The target was an ACT domain-containing protein from unclassified Acidobacteriota.

Target sequence: MPVVPQLVVTAANRPGTLARVCETLAAGRVNITGLDCSGPQRQIRLLVNNTGRAERLLRKAGVRARVEEVLAVTLPDRPGSLARVARKLARAGININYGYATVPRGSRRATIVLGVGSPRRAARRAR

Starting minibinder sequence: SSSDVYYTIGFDKESKYFYLKDDDGNVYFSDKKEEVKKFLKENFGENYEILLKIAEEFYEIFLKN

None of these binders was made or assayed; their structures and binding effects are all computed predictions.

The first design carried Y17Q, and the predicted result was a gain in binding over the starting sequence. Neither side chain, on the binder's second strand, made steady contact with the target. Binder V5 and K21 lost packing against target R105 and C37, so the contacts did not explain the gain. Y17Q became the running best.

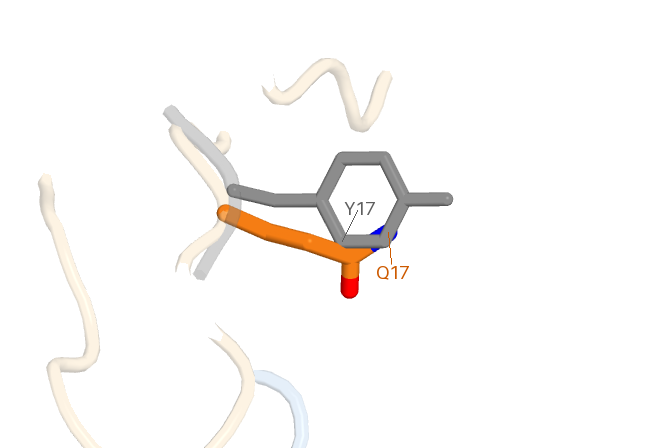
Y17Q, with the old side chain gray and the new one orange; target residues, blue in close-ups, are too distant to appear here. The close-ups each come from a single predicted structure, whose polar contacts are dashed; the description keeps to bonds found in a majority of the models.

The binder with Y19L was a weaker predicted hit than the running best. On the second strand, tyrosine had hydrogen-bonded to target D36 and lain across D36, S38, G39 and P40. Leucine reached only S38, probably too short to cover this patch.

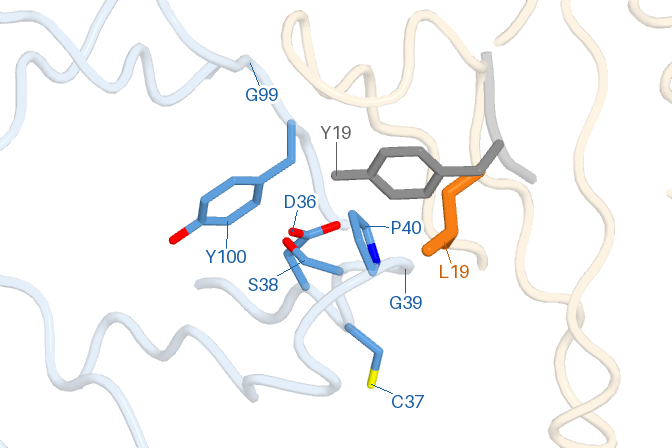
Y19L beside target D36, S38, G39 and P40.

Compared with the running best, the K13R design showed about the same predicted affinity. This binder loop residue kept its backbone pairing with target N97, and arginine added a hydrogen bond to the backbone of target I96. The pairing, available to either residue, may have been what mattered. The edit was not kept.

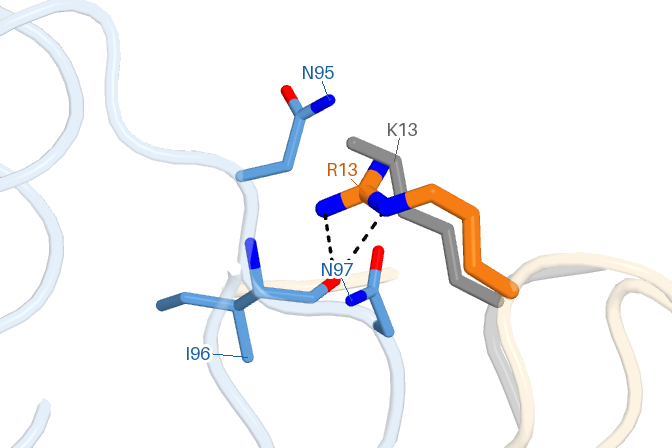
K13R with target N95, I96 and N97.

Next came V5P with Y19L, and the prediction was reduced binding. Proline, in the loop before the binder's first strand, preserved the backbone hydrogen bond to target R105 and rested against that residue. Leucine again gave up target D36, G39 and P40. Having already cost binding alone, Y19L was the likelier cause.

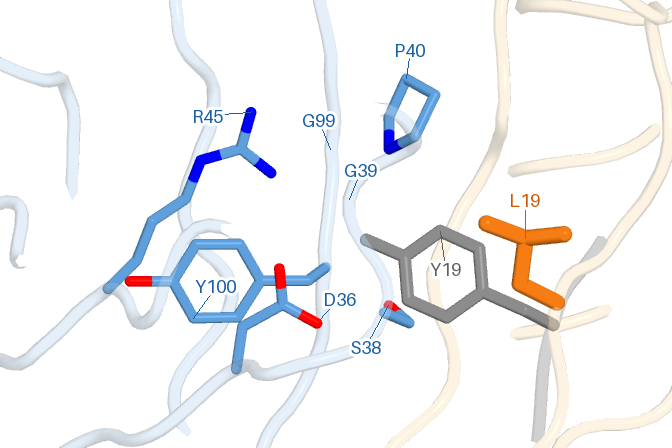
Y19L near target D36, S38, P40 and R45.

For the design with F58M and E60W, modelled binding fell below the running best. On the binder's second helix, F58 had fitted against target G99, Y100 and I112, whereas methionine met only Y100. Binder E60 had grazed target A83, and tryptophan found no lasting partner for its large ring. This design could not separate the two effects.

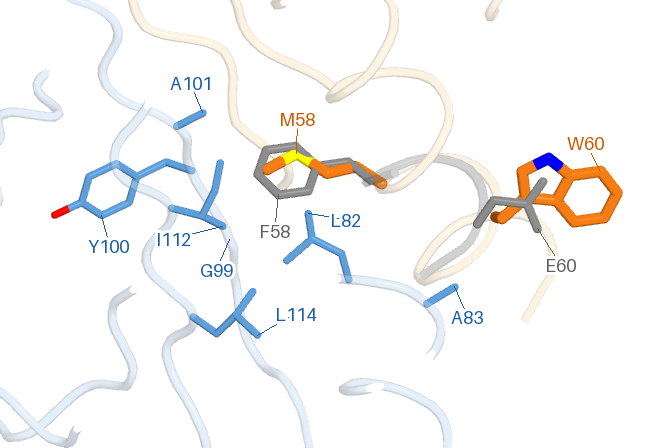
F58M and E60W with target A83, G99, Y100 and I112.

The binder with F58M alone was a weaker predicted hit than the running best. Methionine held target G99 and Y100 but lost I112, and binder F62 slipped away from target Y98. A flexible chain apparently filled this hydrophobic site less well than a flat ring.

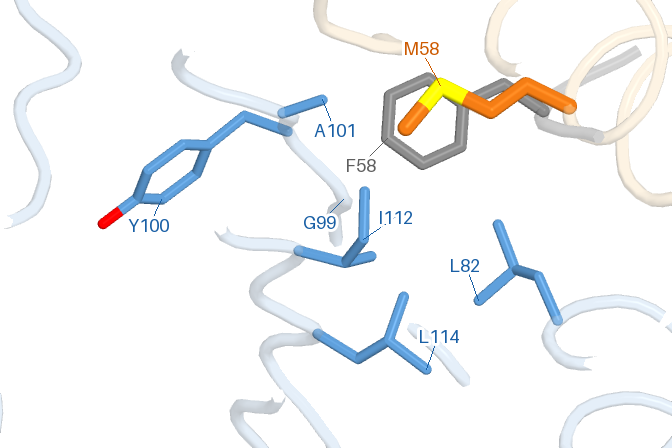
F58M among target L82, G99, Y100 and I112.

Relative to the running best, the Y6H design showed a loss of predicted affinity. On the first strand, tyrosine had hydrogen-bonded to the backbone of target I32 and touched T102 and P104. Histidine kept that packing and added target L35, but lost the bond. Its smaller, more polar ring may have suited these largely nonpolar surroundings poorly.

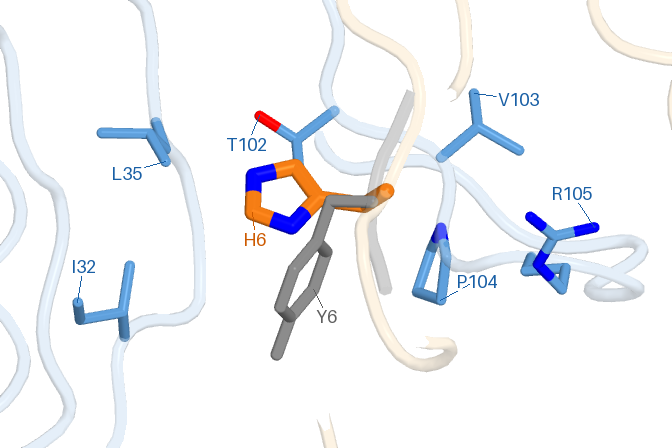
Y6H with target I32, L35, T102 and P104.

F29E was examined next and was predicted to do little to binding. Phenylalanine on the binder's third strand had only brushed target S38 and P40, and glutamate just skimmed S38. The position seemed peripheral enough to accept a charge. The running best stayed as it was.

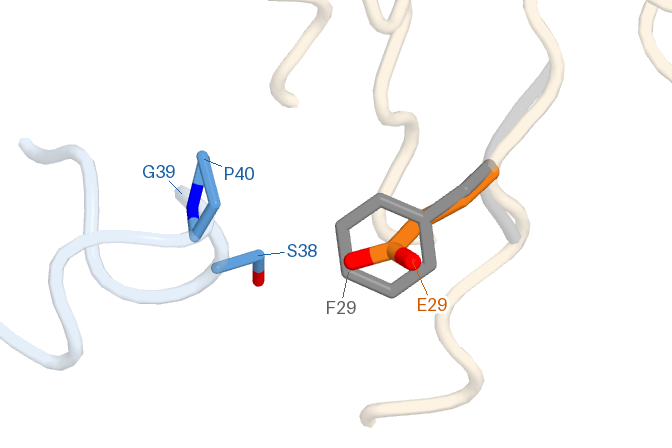
F29E near target S38, G39 and P40.

Binding was modelled for F58Y, and the result was a large loss relative to the running best. Tyrosine gained contact with target L82 and a hydrogen bond to the backbone of Y100 but, like methionine, lost I112. Accommodating the hydroxyl probably shifted the ring out of its hydrophobic seat, at a cost the new bond could not repay.

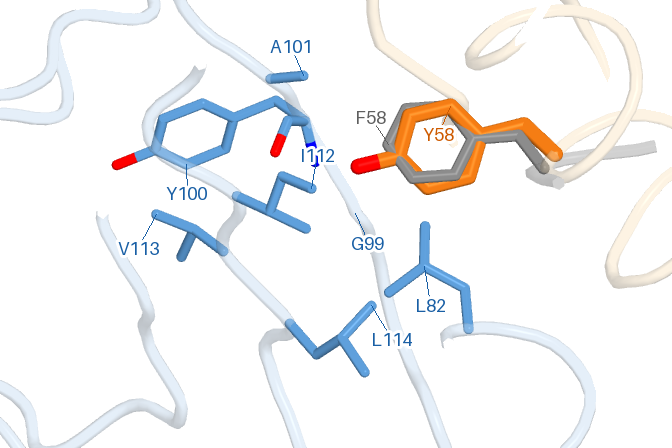
F58Y among target L82, G99, Y100 and I112.

The binder with F11R and I54R was a far weaker predicted hit than the running best. Binder F11, on the first strand, had paired its backbone with target G99, while I54, on the second helix, had nestled against target L75, A101 and I112. The new complex could not be modelled reliably, leaving its contacts unknown. Burying charge in place of hydrophobic side chains was a plausible cause, though neither edit was isolated.

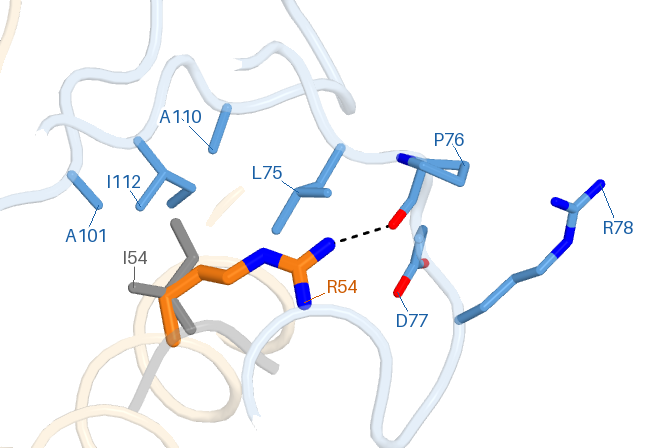
I54R with target L75, R78, A101 and I112.

Against the running best, the F11Q design showed lower predicted affinity. The backbone bond to target G99 survived, so direct contacts did not explain the loss. Elsewhere, binder D12 and N47 lost hydrogen bonds to target Q41 and P104, respectively, hinting that phenylalanine helped hold the binder in shape.

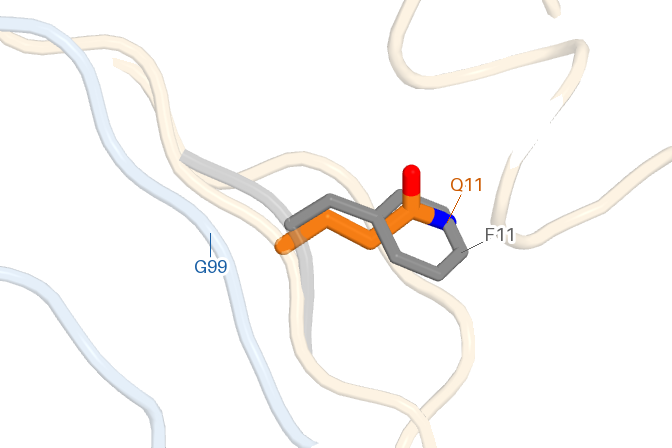
F11Q beside target G99.

For S15A, the prediction was enhanced binding. Serine in this binder loop had hardly reached target P40, whereas alanine settled against it. A methyl group probably suited the nonpolar proline ring better than a hydroxyl did. S15A joined Y17Q in the running best.

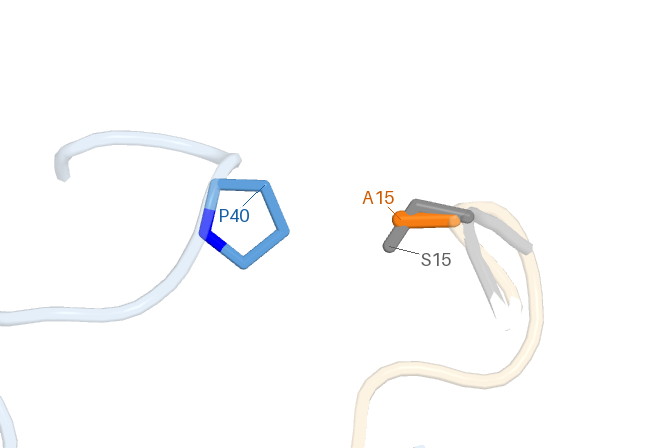
S15A beside target P40.

The design combining Y6F and N47Y gave a gain in modelled binding over the running best. Phenylalanine gave up the hydrogen bond to target I32 and the contact with T102, but lay along I32, T33, G34 and L35 while retaining P104. On the second helix, binder Y47 kept contact with target V103 and a bond to the G106 backbone, but lost asparagine's bonds to P104 and S107 and its contact with R105. Binder Y19 also gained a hydrogen bond to target R45. Broader packing by F6 may have outweighed the lost bonds, but neither edit could be credited alone. Both were carried forward.

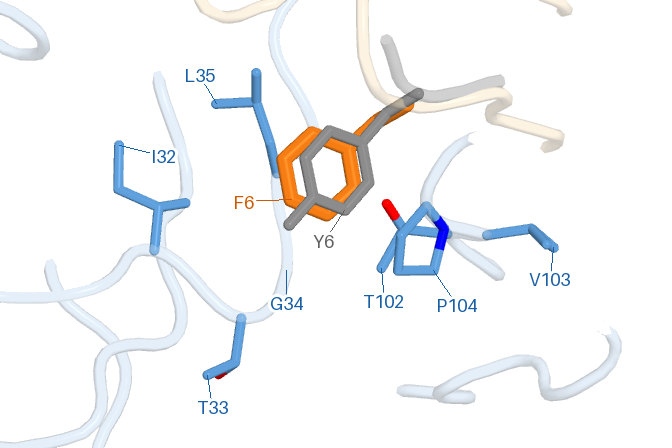
Y6F with target I32, T33, G34, L35 and P104.

The binder with D23E and E46K, both in loops, was predicted to be a comparable hit to the running best. Binder D23 had formed a salt bridge with target R105, which the longer glutamate scarcely touched. K46 lost the faint contact that E46 had made with target R108. These charged contacts seemed to contribute little on balance, and neither edit was kept.

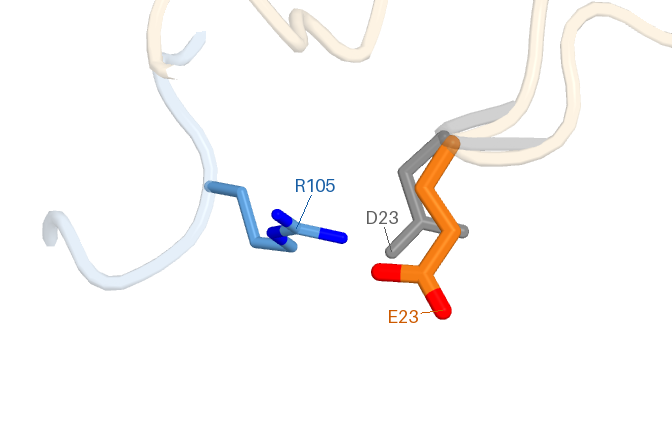
D23E beside target R105.

Compared with the running best, the design carrying S2A and Y19M showed essentially unchanged predicted affinity. Near the binder's N-terminus, alanine let go of target C22. Methionine lost tyrosine's hydrogen bonds to target D36 and R45 but lay against D36, C37 and S38. Unlike leucine, it still reached D36, suggesting that reach mattered more than the hydroxyl, although S2A clouded the comparison. The pair was not adopted.

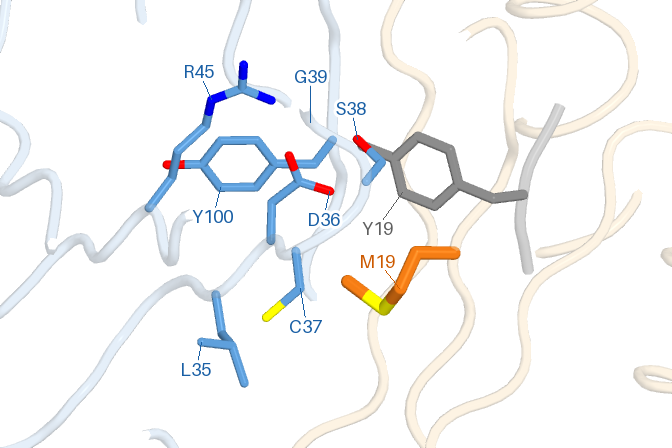
Y19M with target D36, C37, S38 and R45.

F6Y with D12S, both on the first strand, was predicted to reduce binding. Tyrosine regained its bond to the target I32 backbone but left T33 and G34. Serine stayed against target P40 but lost aspartate's packing and hydrogen bond with Q41. Either change could have been responsible, and the restored bond was evidently not enough to compensate.

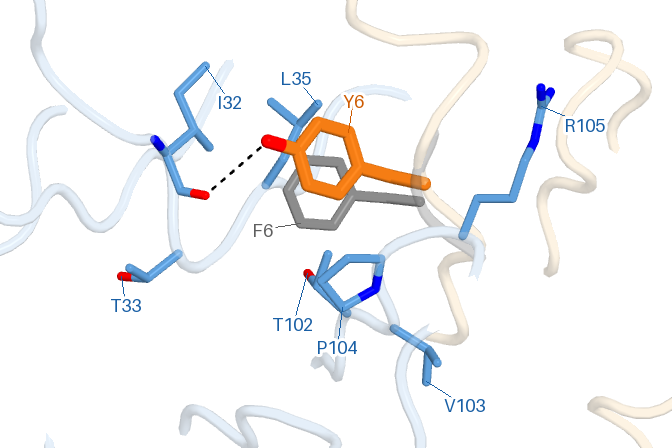
F6Y with target I32, L35, T102 and P104.

Y19L was then modelled on the updated running best, and the result was a large loss of predicted binding. Here tyrosine had hydrogen-bonded to target D36 and R45 and covered S38 through P40. No dependable bound arrangement emerged for leucine, so its short reach remained an inference from the earlier designs.

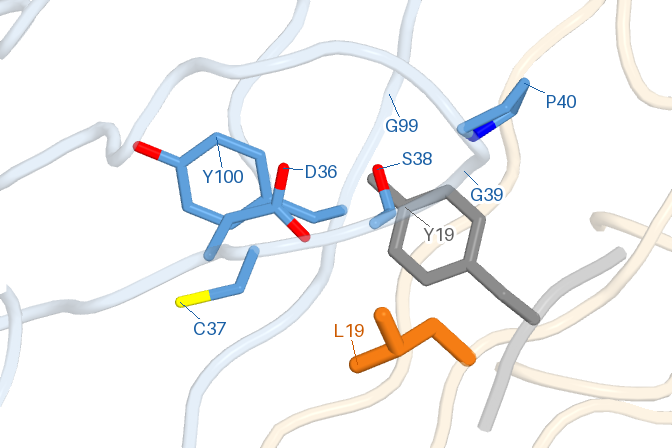
Y19L near target D36, C37, S38 and P40.

The binder with S2K and Y19L was a far weaker predicted hit than the running best. Lysine met target N31 instead of C22. Leucine touched target C37 and S38 but again missed D36, and a new salt bridge from binder D12 to target R45 did not rescue the design. Y19L alone had been enough for a large loss.

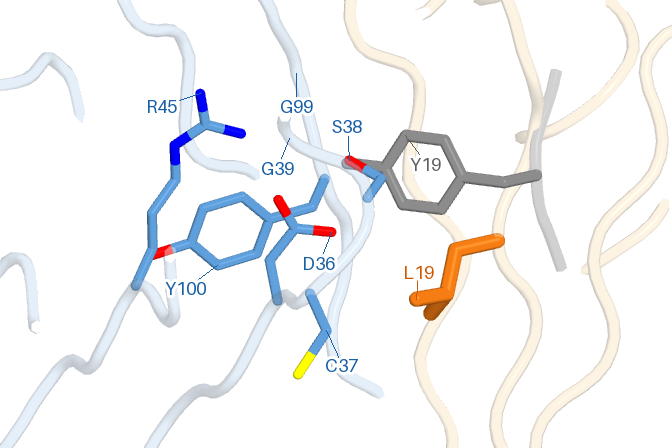
Y19L with target D36, C37, S38 and R45.

Relative to the running best, the L51F design showed no clear change in predicted affinity. Leucine on the second helix had only grazed target V103, while phenylalanine spread across A101, T102 and V103. The contacts did not explain why this extra packing brought no benefit, and the edit was left out.

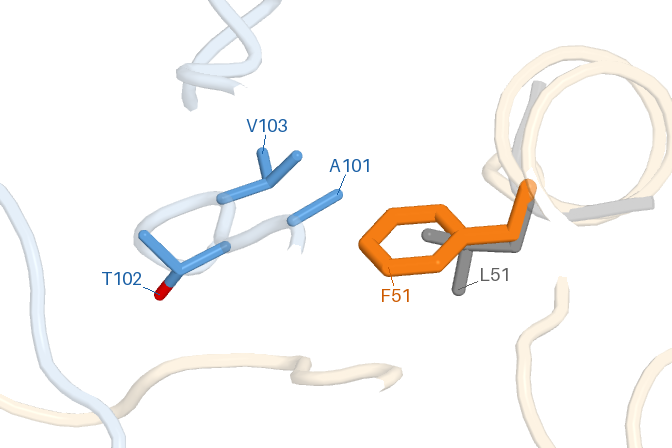
L51F beside target A101, T102 and V103.

The best design overall carried Y6F, S15A, Y17Q and N47Y. It was predicted to bind far better than the start, with a confidently modelled interface.

Final sequence: SSSDVFYTIGFDKEAKQFYLKDDDGNVYFSDKKEEVKKFLKENFGEYYEILLKIAEEFYEIFLKN

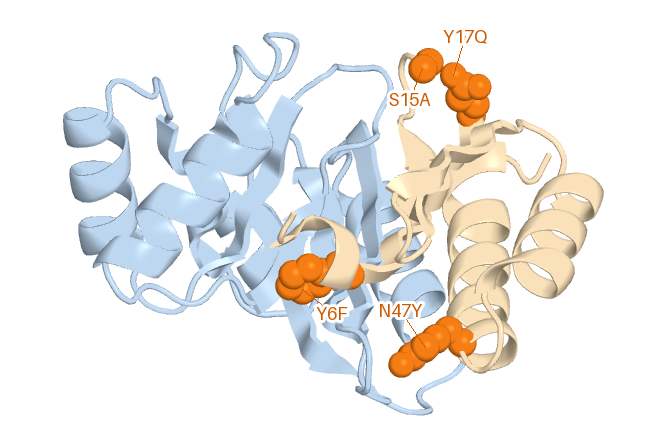
The final complex, with the target pale blue, the binder pale orange and the side chains changed by Y6F, S15A, Y17Q and N47Y as orange spheres.

The predictions favored a binder whose first strand and flanking loops paired backbone to backbone with the target: binder V5, Y7, I9, F11 and K13 with target R105, V103, A101, G99 and N97. Alongside, binder I54, F58, I61 and F62 formed a hydrophobic helix face against the target surface around L82, I96, Y100 and I112. Position 58 did best with phenylalanine, the only residue tried there that reached target I112. Position 19 needed a side chain long enough to reach target D36, with tyrosine retained and methionine apparently tolerated. Alanine was favored at 15, against target P40, as was glutamine at 17, for reasons the contacts left open. F6 and Y47 were favored as a pair.

The predictions argued against leucine at binder position 19, methionine or especially tyrosine at 58, histidine at 6, glutamine at 11, and arginines at 11 and 54 together. The edits tried at 13, 23, 29, 46 and 51 made little difference. Overall, well-fitted nonpolar contact appeared to serve this target better than an added hydrogen bond.